Side-chain changes in a nanobody against a carrier domain-containing protein

The starting design is a nanobody (VHH) that sits with all three of its CDR loops against a largely helical patch of its target, a carrier domain-containing protein from Alphaproteobacteria. Every structure and binding effect here comes from computation, not measurement.

Target sequence: MALTEALLIQNIREFSGFDGEPTIDTPLFSSGALDSVAMLDLIAFIEKATGIEIRADEVTLDNFDTAERILRFAGERVA

Starting design: QVQLVESGGGLVQAGGSLRLSCAASGRPLSRLDVGWYRQAPGKQRELVAAINVLDGTSYGDFVKGRFTISRGNAKNTVYLQMNSLSVEDTAVYYCAATRIFLFDLEGYSDDDMDYWGQGTQVTVSS

Structure prediction before any mutation:
């Protein structure tokens, strides 16, 4: 299974109460839009989609606070 | 509604150890970021240790490796193991929890916490 921008954004919408559609640069956690439960669900989704194992020390603002950062993080780990 | 209950406090001699426990009713602690705070008489409440939902941890500078925060096997309990206690560790210790995920593992603000326990007294005698 591959992780695409469309699939990731679709799942982010399901985890949150966004009134609009998130873009690839929308702040997810620093904005308060997603909470700790959403982080757990997001990590489970990414691991299932990519087969990678995410360590807690890799879950940083620079890697996880936007869809664009998540895609870059996951792409670096898969490739 | 989430209620937090601390236990394990008491009187201990300097150099001794105590293990504090925090348990929740209502919502599992495994879905919350959890912190231990302390407040000595006449002082401001300060963060002792925190653990996020991914088991990332952080500690106040004064801890200096003496304390360890952890989750229990069922993940509905959070522990604070306190070793090498000194008189300066005497305080009321509070468990607190939040739904907010915080990336910064060096500490949480009091204002970020959604739920607080009643506190447990730790008294270290010389």
């Amino acid at each position: 299974m591959a992780l695409t921008e469309a699939l990731l954004i679709q799942n982010i919408r399901e985890f949150s109460g966004f009134d609009g559609e998130p873009t690839i640069d929308t702040p997810l956690f620093s904005s308060g839009a997603l909470d700790s439960v959403a982080m757990l669900d997001l990590i489970a989704f990414i691991e299932k989609a990519t087969g990678i194992e995410i360590r807690a020390d890799e879950v940083t603002l620079d890697n996880f606070d936007t869809a664009e950062r998540i895609l870059r993080f996951a792409g670096e780990r898969v490739a | 509604q989430v209620q937090l209950v601390e236990s394990g406090g008491g009187l201990v001699q300097a150099g001794g150890s105590l293990r504090l426990s925090c348990a929740a009713s209502g919502r599992p602690l495994s879905r919350l970021d959890v912190g231990w705070y302390r407040q000595a008489p006449g002082k401001q409440r300060e963060l002792v240790a925190a653990i996020n939902v991914l088991d990332g941890t952080s500690y106040g500078d004064f801890v200096k490796g003496r304390f360890t925060i952890s989750r229990g096997n069922a993940k509905n309990t959070v522990y604070l193991q306190m070793n090498s206690l000194s008189v300066e560790d005497t305080a009321v210790y509070y468990c607190a929890a939040t739904r907010i995920f915080l990336f910064d593992l060096e500490g949480y603000s009091d204002d970020d916490m959604d739920y607080w326990g009643q506190g447990t007294q730790v008294t270290v005698s010389s």

Residues are numbered sequentially along each chain, not by an antibody scheme. In the binder's CDR1, R31 rests on target V37 and D33 hydrogen-bonds to target S36. In CDR2, V53 meets target S36 and L40, while L54 lies against target I43, A56 and V59. In CDR3, R99, I100 and F101 make backbone hydrogen bonds with target S36. F101 also presses on target S36, M39 and V59, and F103 nestles among target F29, M39, V59, T60, L61, F64 and D65. Each step changes the binder and is compared with the running best, initially this design.

1. Is the F101Y variant likely to gain or lose affinity for the target? Prediction: likely to lose affinity. Tyrosine keeps this CDR3 position's backbone hydrogen bond to target S36 and still lies against S36, M39 and V59, so the contacts do not explain the loss. One possibility is that the added hydroxyl is costly to bury in mostly nonpolar surroundings.

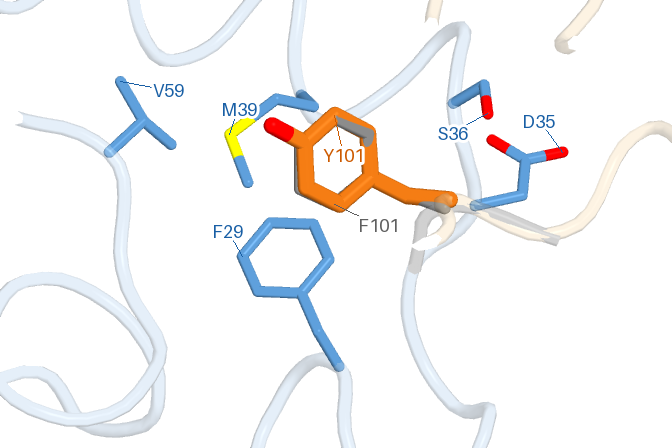
F101Y beside target F29, D35, S36, M39 and V59, with the old side chain in gray, the new one in orange and target residues in blue. Throughout, dashed lines are the polar contacts of just the one model drawn; the discussion ignores those that don't recur across predictions.

2. Does R31M improve, impair or maintain binding? Prediction: it likely impairs binding. Arginine in CDR1 rests against target V37, whereas methionine only grazes V37 and S36. The thinner contact may account for the loss, even though methionine is the more hydrophobic residue.

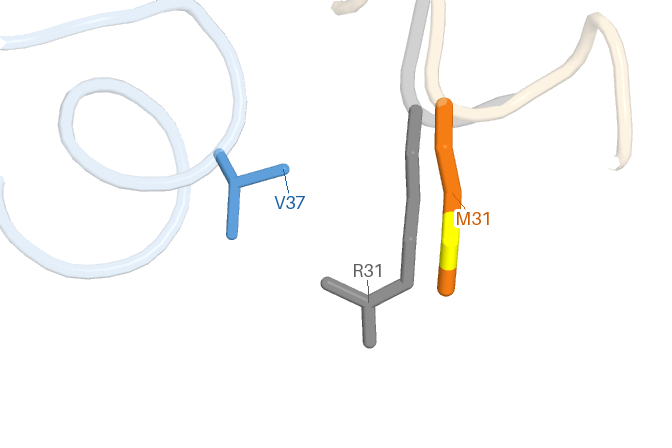
R31M beside target V37.

3. Would the binder bind better or worse after F103W? Prediction: worse, apparently. Phenylalanine sits in a largely hydrophobic cluster that includes target F29, M39, L61 and F64, and with tryptophan the binder cannot be placed reliably. The larger double ring is probably a poor fit for that space.

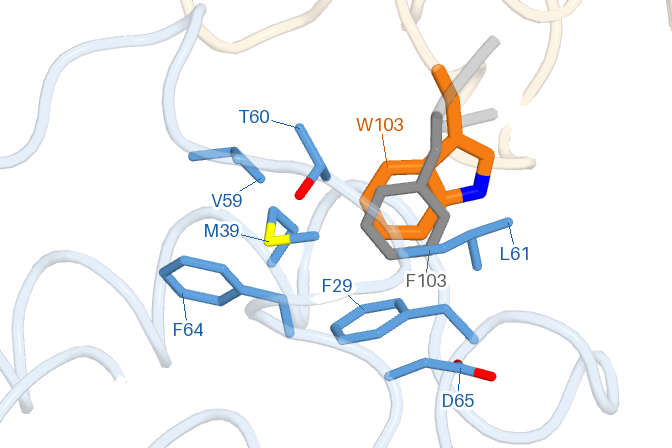
F103W among target F29, M39, V59, T60, L61, F64 and D65.

4. Is the V53A variant worth pursuing for binding? Prediction: no, it is expected to bind far worse. Valine in CDR2 touches target S36 and L40, while the alanine variant has no dependable modelled arrangement. Trimming the branched side chain to a methyl group plausibly removes close packing against the target helix.

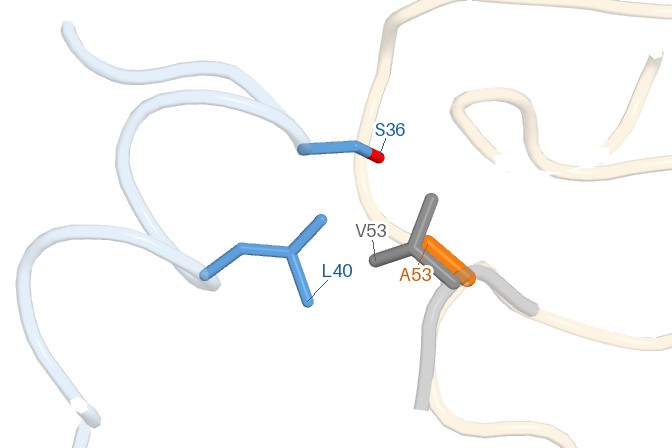
V53A beside target S36 and L40.

5. Would R31P/F103H strengthen how the binder grips the target? Prediction: no, the modelled grip is far weaker. R31 ordinarily meets target V37 and F103 the hydrophobic cluster, but where their replacements sit is uncertain. Proline may distort CDR1, and histidine brings polar atoms into a greasy site. With both changed together, neither can take the blame alone.

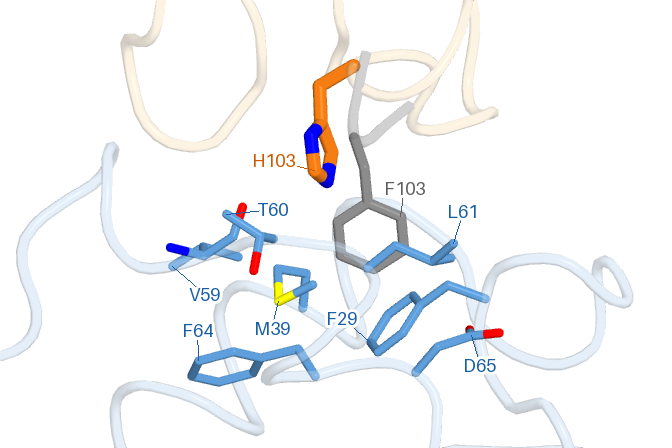
F103H, with the variant laid onto the earlier design's pose, among target F29, M39, V59, T60, L61, F64 and D65.

6. Is affinity likely to rise or fall with F103S? Prediction: likely to fall sharply. Serine removes the ring that reaches target F29, M39, L61 and F64, and no trustworthy complex emerges. A small polar side chain presumably leaves this nonpolar site unfilled.

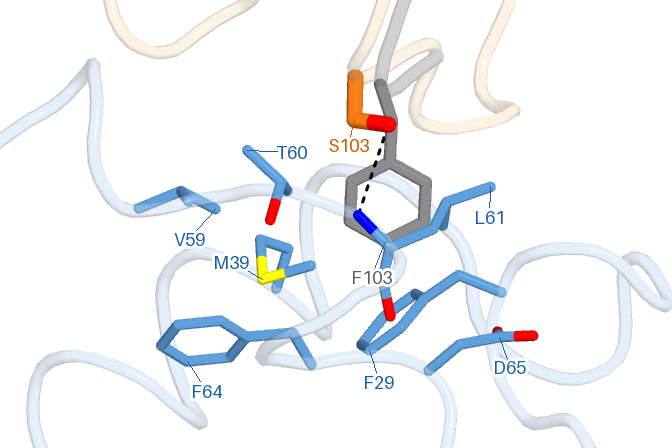
F103S among target F29, M39, V59, T60, L61, F64 and D65.

7. Does V53W help binding, harm it or leave it alone? Prediction: it likely does great harm. Valine's contacts with target S36 and L40 give way to an unresolved binding geometry. Since alanine also fares badly, the position appears to need a particular size, with valine between too little and too much.

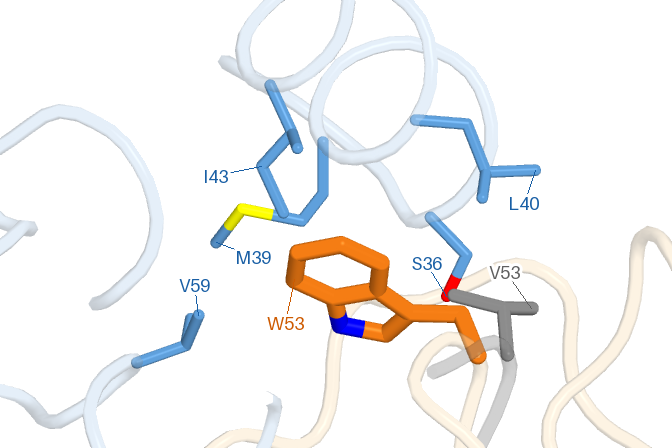
V53W, overlaid on the earlier design's pose, near target S36, M39, L40, I43 and V59.

8. Would binding be better or worse after F101I/F103R? Prediction: far worse. Both CDR3 rings that lie on target M39 and V59 are gone, and the model cannot settle on a placement. Lost aromatic packing and a charge in a hydrophobic site are both plausible causes, which this step cannot separate.

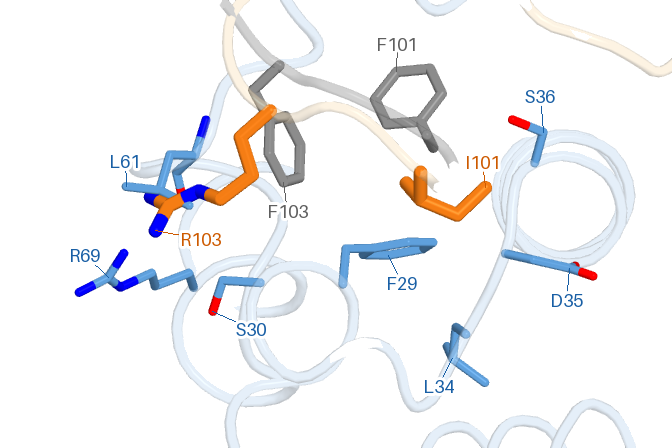
F101I/F103R, laid onto the earlier design's pose, near target F29, S30, L34, D35, S36, L61 and R69.

9. Is F101R worth pursuing for binding? Prediction: no, computed binding is much poorer. Phenylalanine covers target S36, M39 and V59, whereas the arginine variant yields no reliable contacts to inspect. Taken with the tyrosine result, this suggests that the site disfavors polar groups, and a charged one especially.

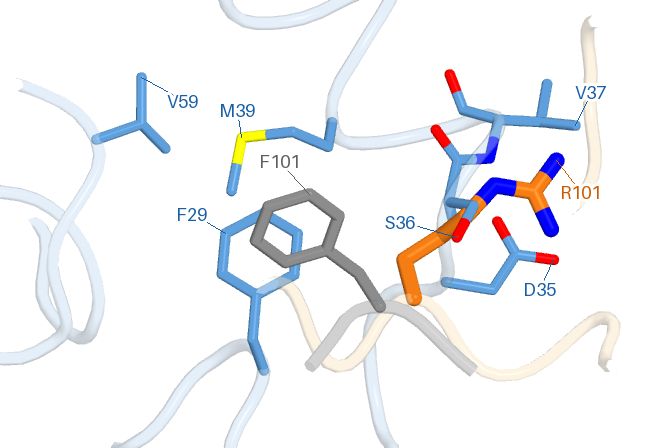
F101R, overlaid on the earlier design's pose, near target F29, D35, S36, V37, M39 and V59.

10. Would I100K strengthen the binder's grip? Prediction: yes, it strengthens modelled binding. Isoleucine and lysine both make a backbone hydrogen bond from CDR3 to target S36, so no new contact explains the gain. The target is acidic overall, and an added positive charge may help at longer range. I100K is carried forward into the running best.

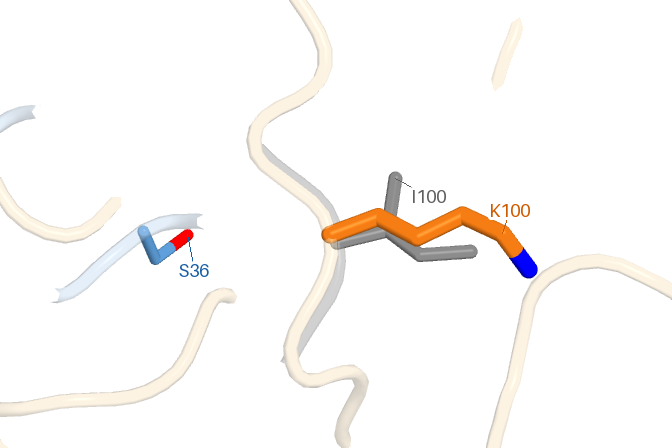
I100K beside target S36.

11. Is the R27V/L54W variant likely to gain or lose affinity? Prediction: likely to lose a great deal. In the running best, R27 in CDR1 only brushes target V37, while L54 in CDR2 rests on target A56 and V59. The variant has no clear position on the target. Tryptophan may crowd the interface, though a positive charge is removed at the same time.

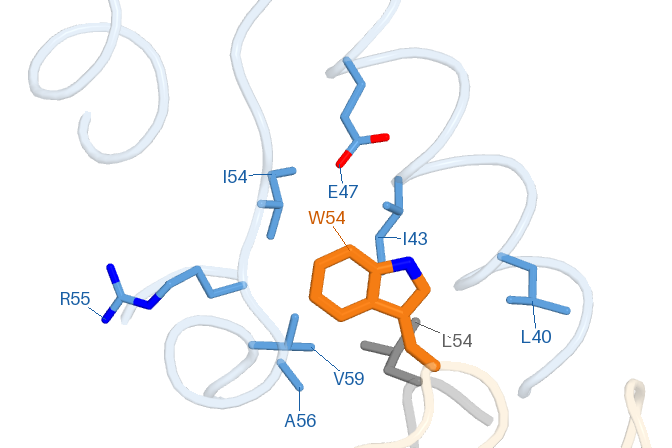
L54W near target L40, I43, E47, I54, R55, A56 and V59.

12. Does Y108F/D112N improve, impair or maintain binding? Prediction: it likely improves binding. Neither CDR3 position touches the target consistently, before or after. Elsewhere, binder L54 gains contact with target M39 and loses it with target A56. Dropping a negative charge may suit the acidic target, or the loop may settle differently, but neither change can be credited alone. Both join I100K in the running best.

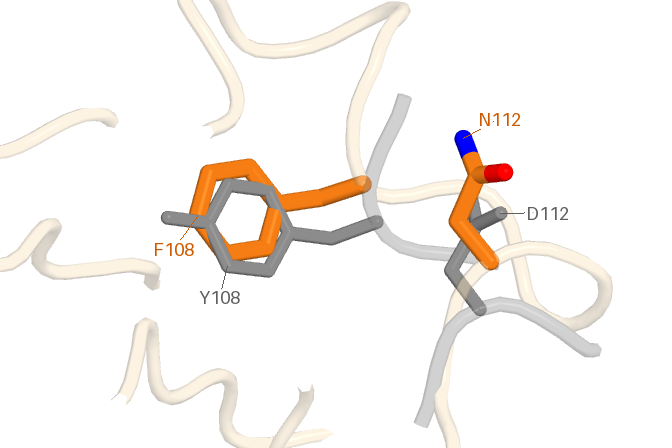
Y108F/D112N, with no target residue close enough to be drawn.

13. Would the binder bind better or worse after D110E? Prediction: neither, it should be similar. This CDR3 position has no lasting contact with the target as either aspartate or glutamate, and the charge is the same. The running best keeps D110.

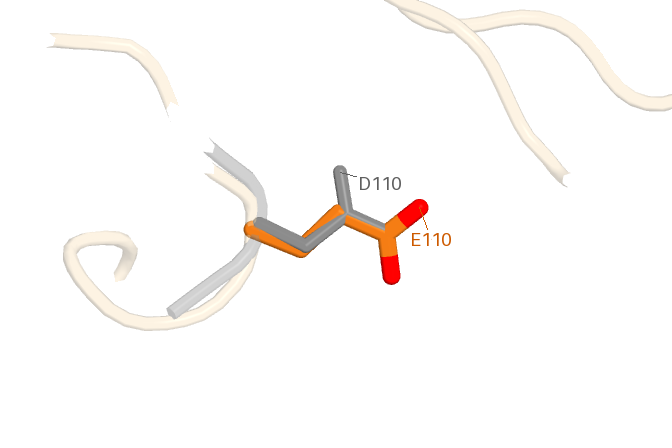
D110E, with no target residue near enough to appear.

14. Is the G56W variant worth pursuing for binding? Prediction: yes, it is expected to bind better. The binder's G56, in CDR2, just skims the target's A56, and tryptophan lightly touches both A56 and D57. Binder L54 meanwhile regains target A56 and leaves M39. The ring may add some cover at the rim of the interface, though such faint contacts are a thin explanation. G56W is carried forward.

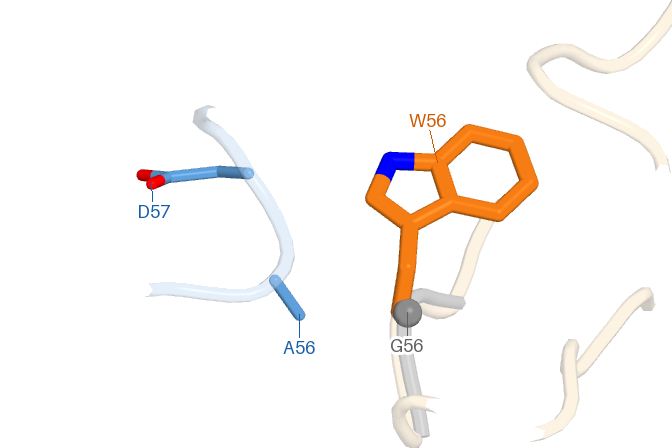
Binder G56W beside target A56 and D57.

15. Would K100P tighten the binder's hold on the target? Prediction: no, the computed hold is far weaker. Lysine makes a backbone hydrogen bond to target S36, and with proline the complex is poorly defined. Proline lacks an amide hydrogen and restricts the backbone, so it probably disrupts the bonding that both isoleucine and lysine allow.

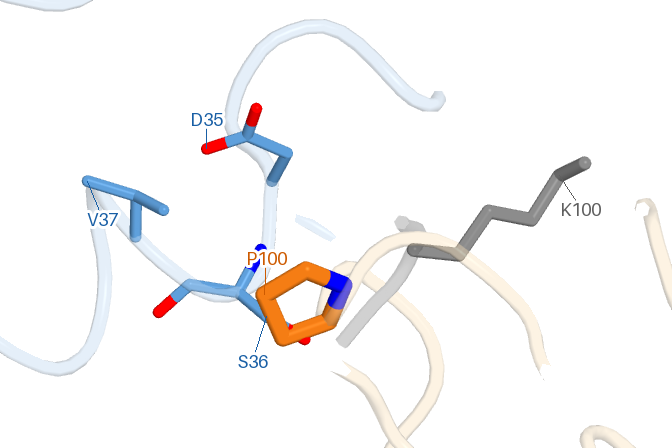
K100P, laid onto the earlier design's pose, beside target D35, S36 and V37.

16. Is R99K likely to raise or lower affinity? Prediction: likely neither; affinity probably holds. Lysine retains the backbone-to-backbone hydrogen bond between CDR3 and target S36, though arginine's further bond to that residue disappears. The main-chain pairing and the conserved charge may be sufficient. R99 stays in the running best.

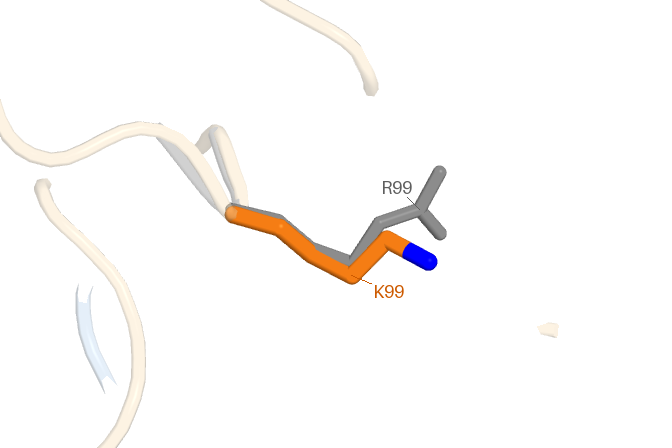
A close-up of R99K, with no target residue drawn.

17. Does D33N improve, impair or maintain binding? Prediction: it likely impairs binding. Both side chains hydrogen-bond from CDR1 to target S36, so the contacts alone do not tell them apart. A charged carboxylate generally accepts a stronger hydrogen bond than a neutral amide, which may be the difference.

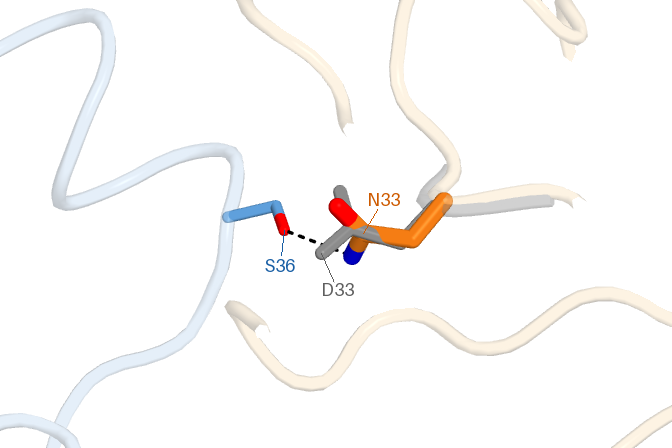
D33N beside target S36.

18. Would binding be better or worse after R31L? Prediction: neither, it should be about the same. Leucine lies against target V37 just as arginine does. Since methionine loosens that contact and fares worse, albeit in an earlier design, packing seems to matter more here than charge. The running best keeps R31.

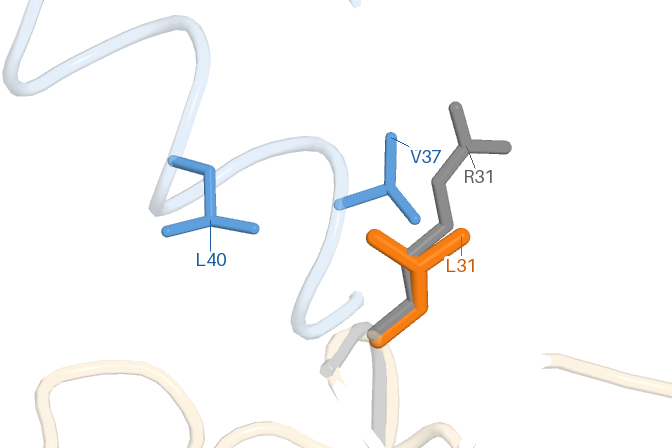
R31L beside target V37 and L40.

19. Is L54W on its own worth pursuing for binding? Prediction: no, it is expected to bind far worse. Leucine fits against target A56 and V59, whereas the tryptophan variant cannot be positioned with any certainty. The ring is probably too bulky. L54W could thus account for the loss in step 11, although the effect of R27V remains unknown.

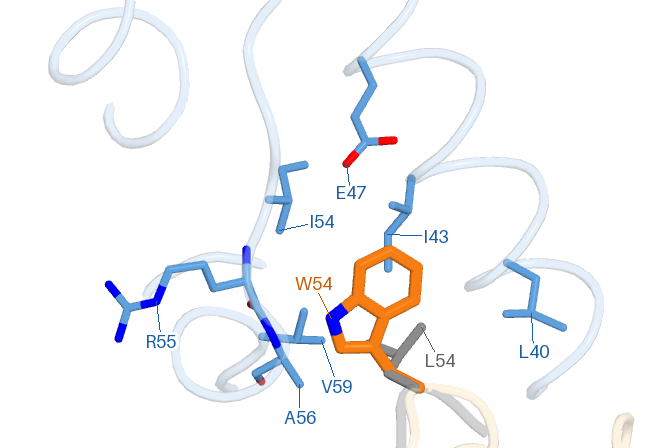
L54W among target L40, I43, E47, I54, R55, A56 and V59.

The best design overall is the one from step 14, carrying G56W/I100K/Y108F/D112N. Its predicted binding is far better than that of the start, and its interface is modelled with confidence.

Final design: QVQLVESGGGLVQAGGSLRLSCAASGRPLSRLDVGWYRQAPGKQRELVAAINVLDWTSYGDFVKGRFTISRGNAKNTVYLQMNSLSVEDTAVYYCAATRKFLFDLEGFSDDNMDYWGQGTQVTVSS

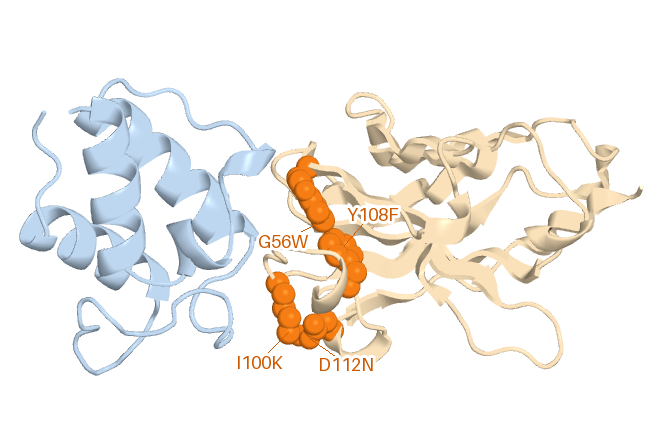
The whole final complex, with the target in pale blue, the binder in pale orange and the side chains that differ from the start as orange spheres.

What, then, does this target want from a binder? The predictions favor phenylalanine at binder positions 101 and 103, covering the nonpolar surface around target F29, M39 and V59, with F103 reaching L61 and F64. Beside them they favor mid-sized aliphatic residues, V53 against target S36 and L40, and L54 against target A56 and V59. Target S36 is the polar anchor, held by the binder's D33 and the backbone of positions 99 to 101. Arginine or lysine serves at binder position 99, and arginine or leucine at 31.

Around this core, the predictions favor lysine at 100, tryptophan at 56 and the Y108F/D112N pair, which together make the binder less negative and leave its central packing in place. They argue against tryptophan at 53, 54 or 103, small replacements at 53 or 103, polar or charged substitutes for either central phenylalanine, methionine at 31, asparagine at 33, and proline at 100.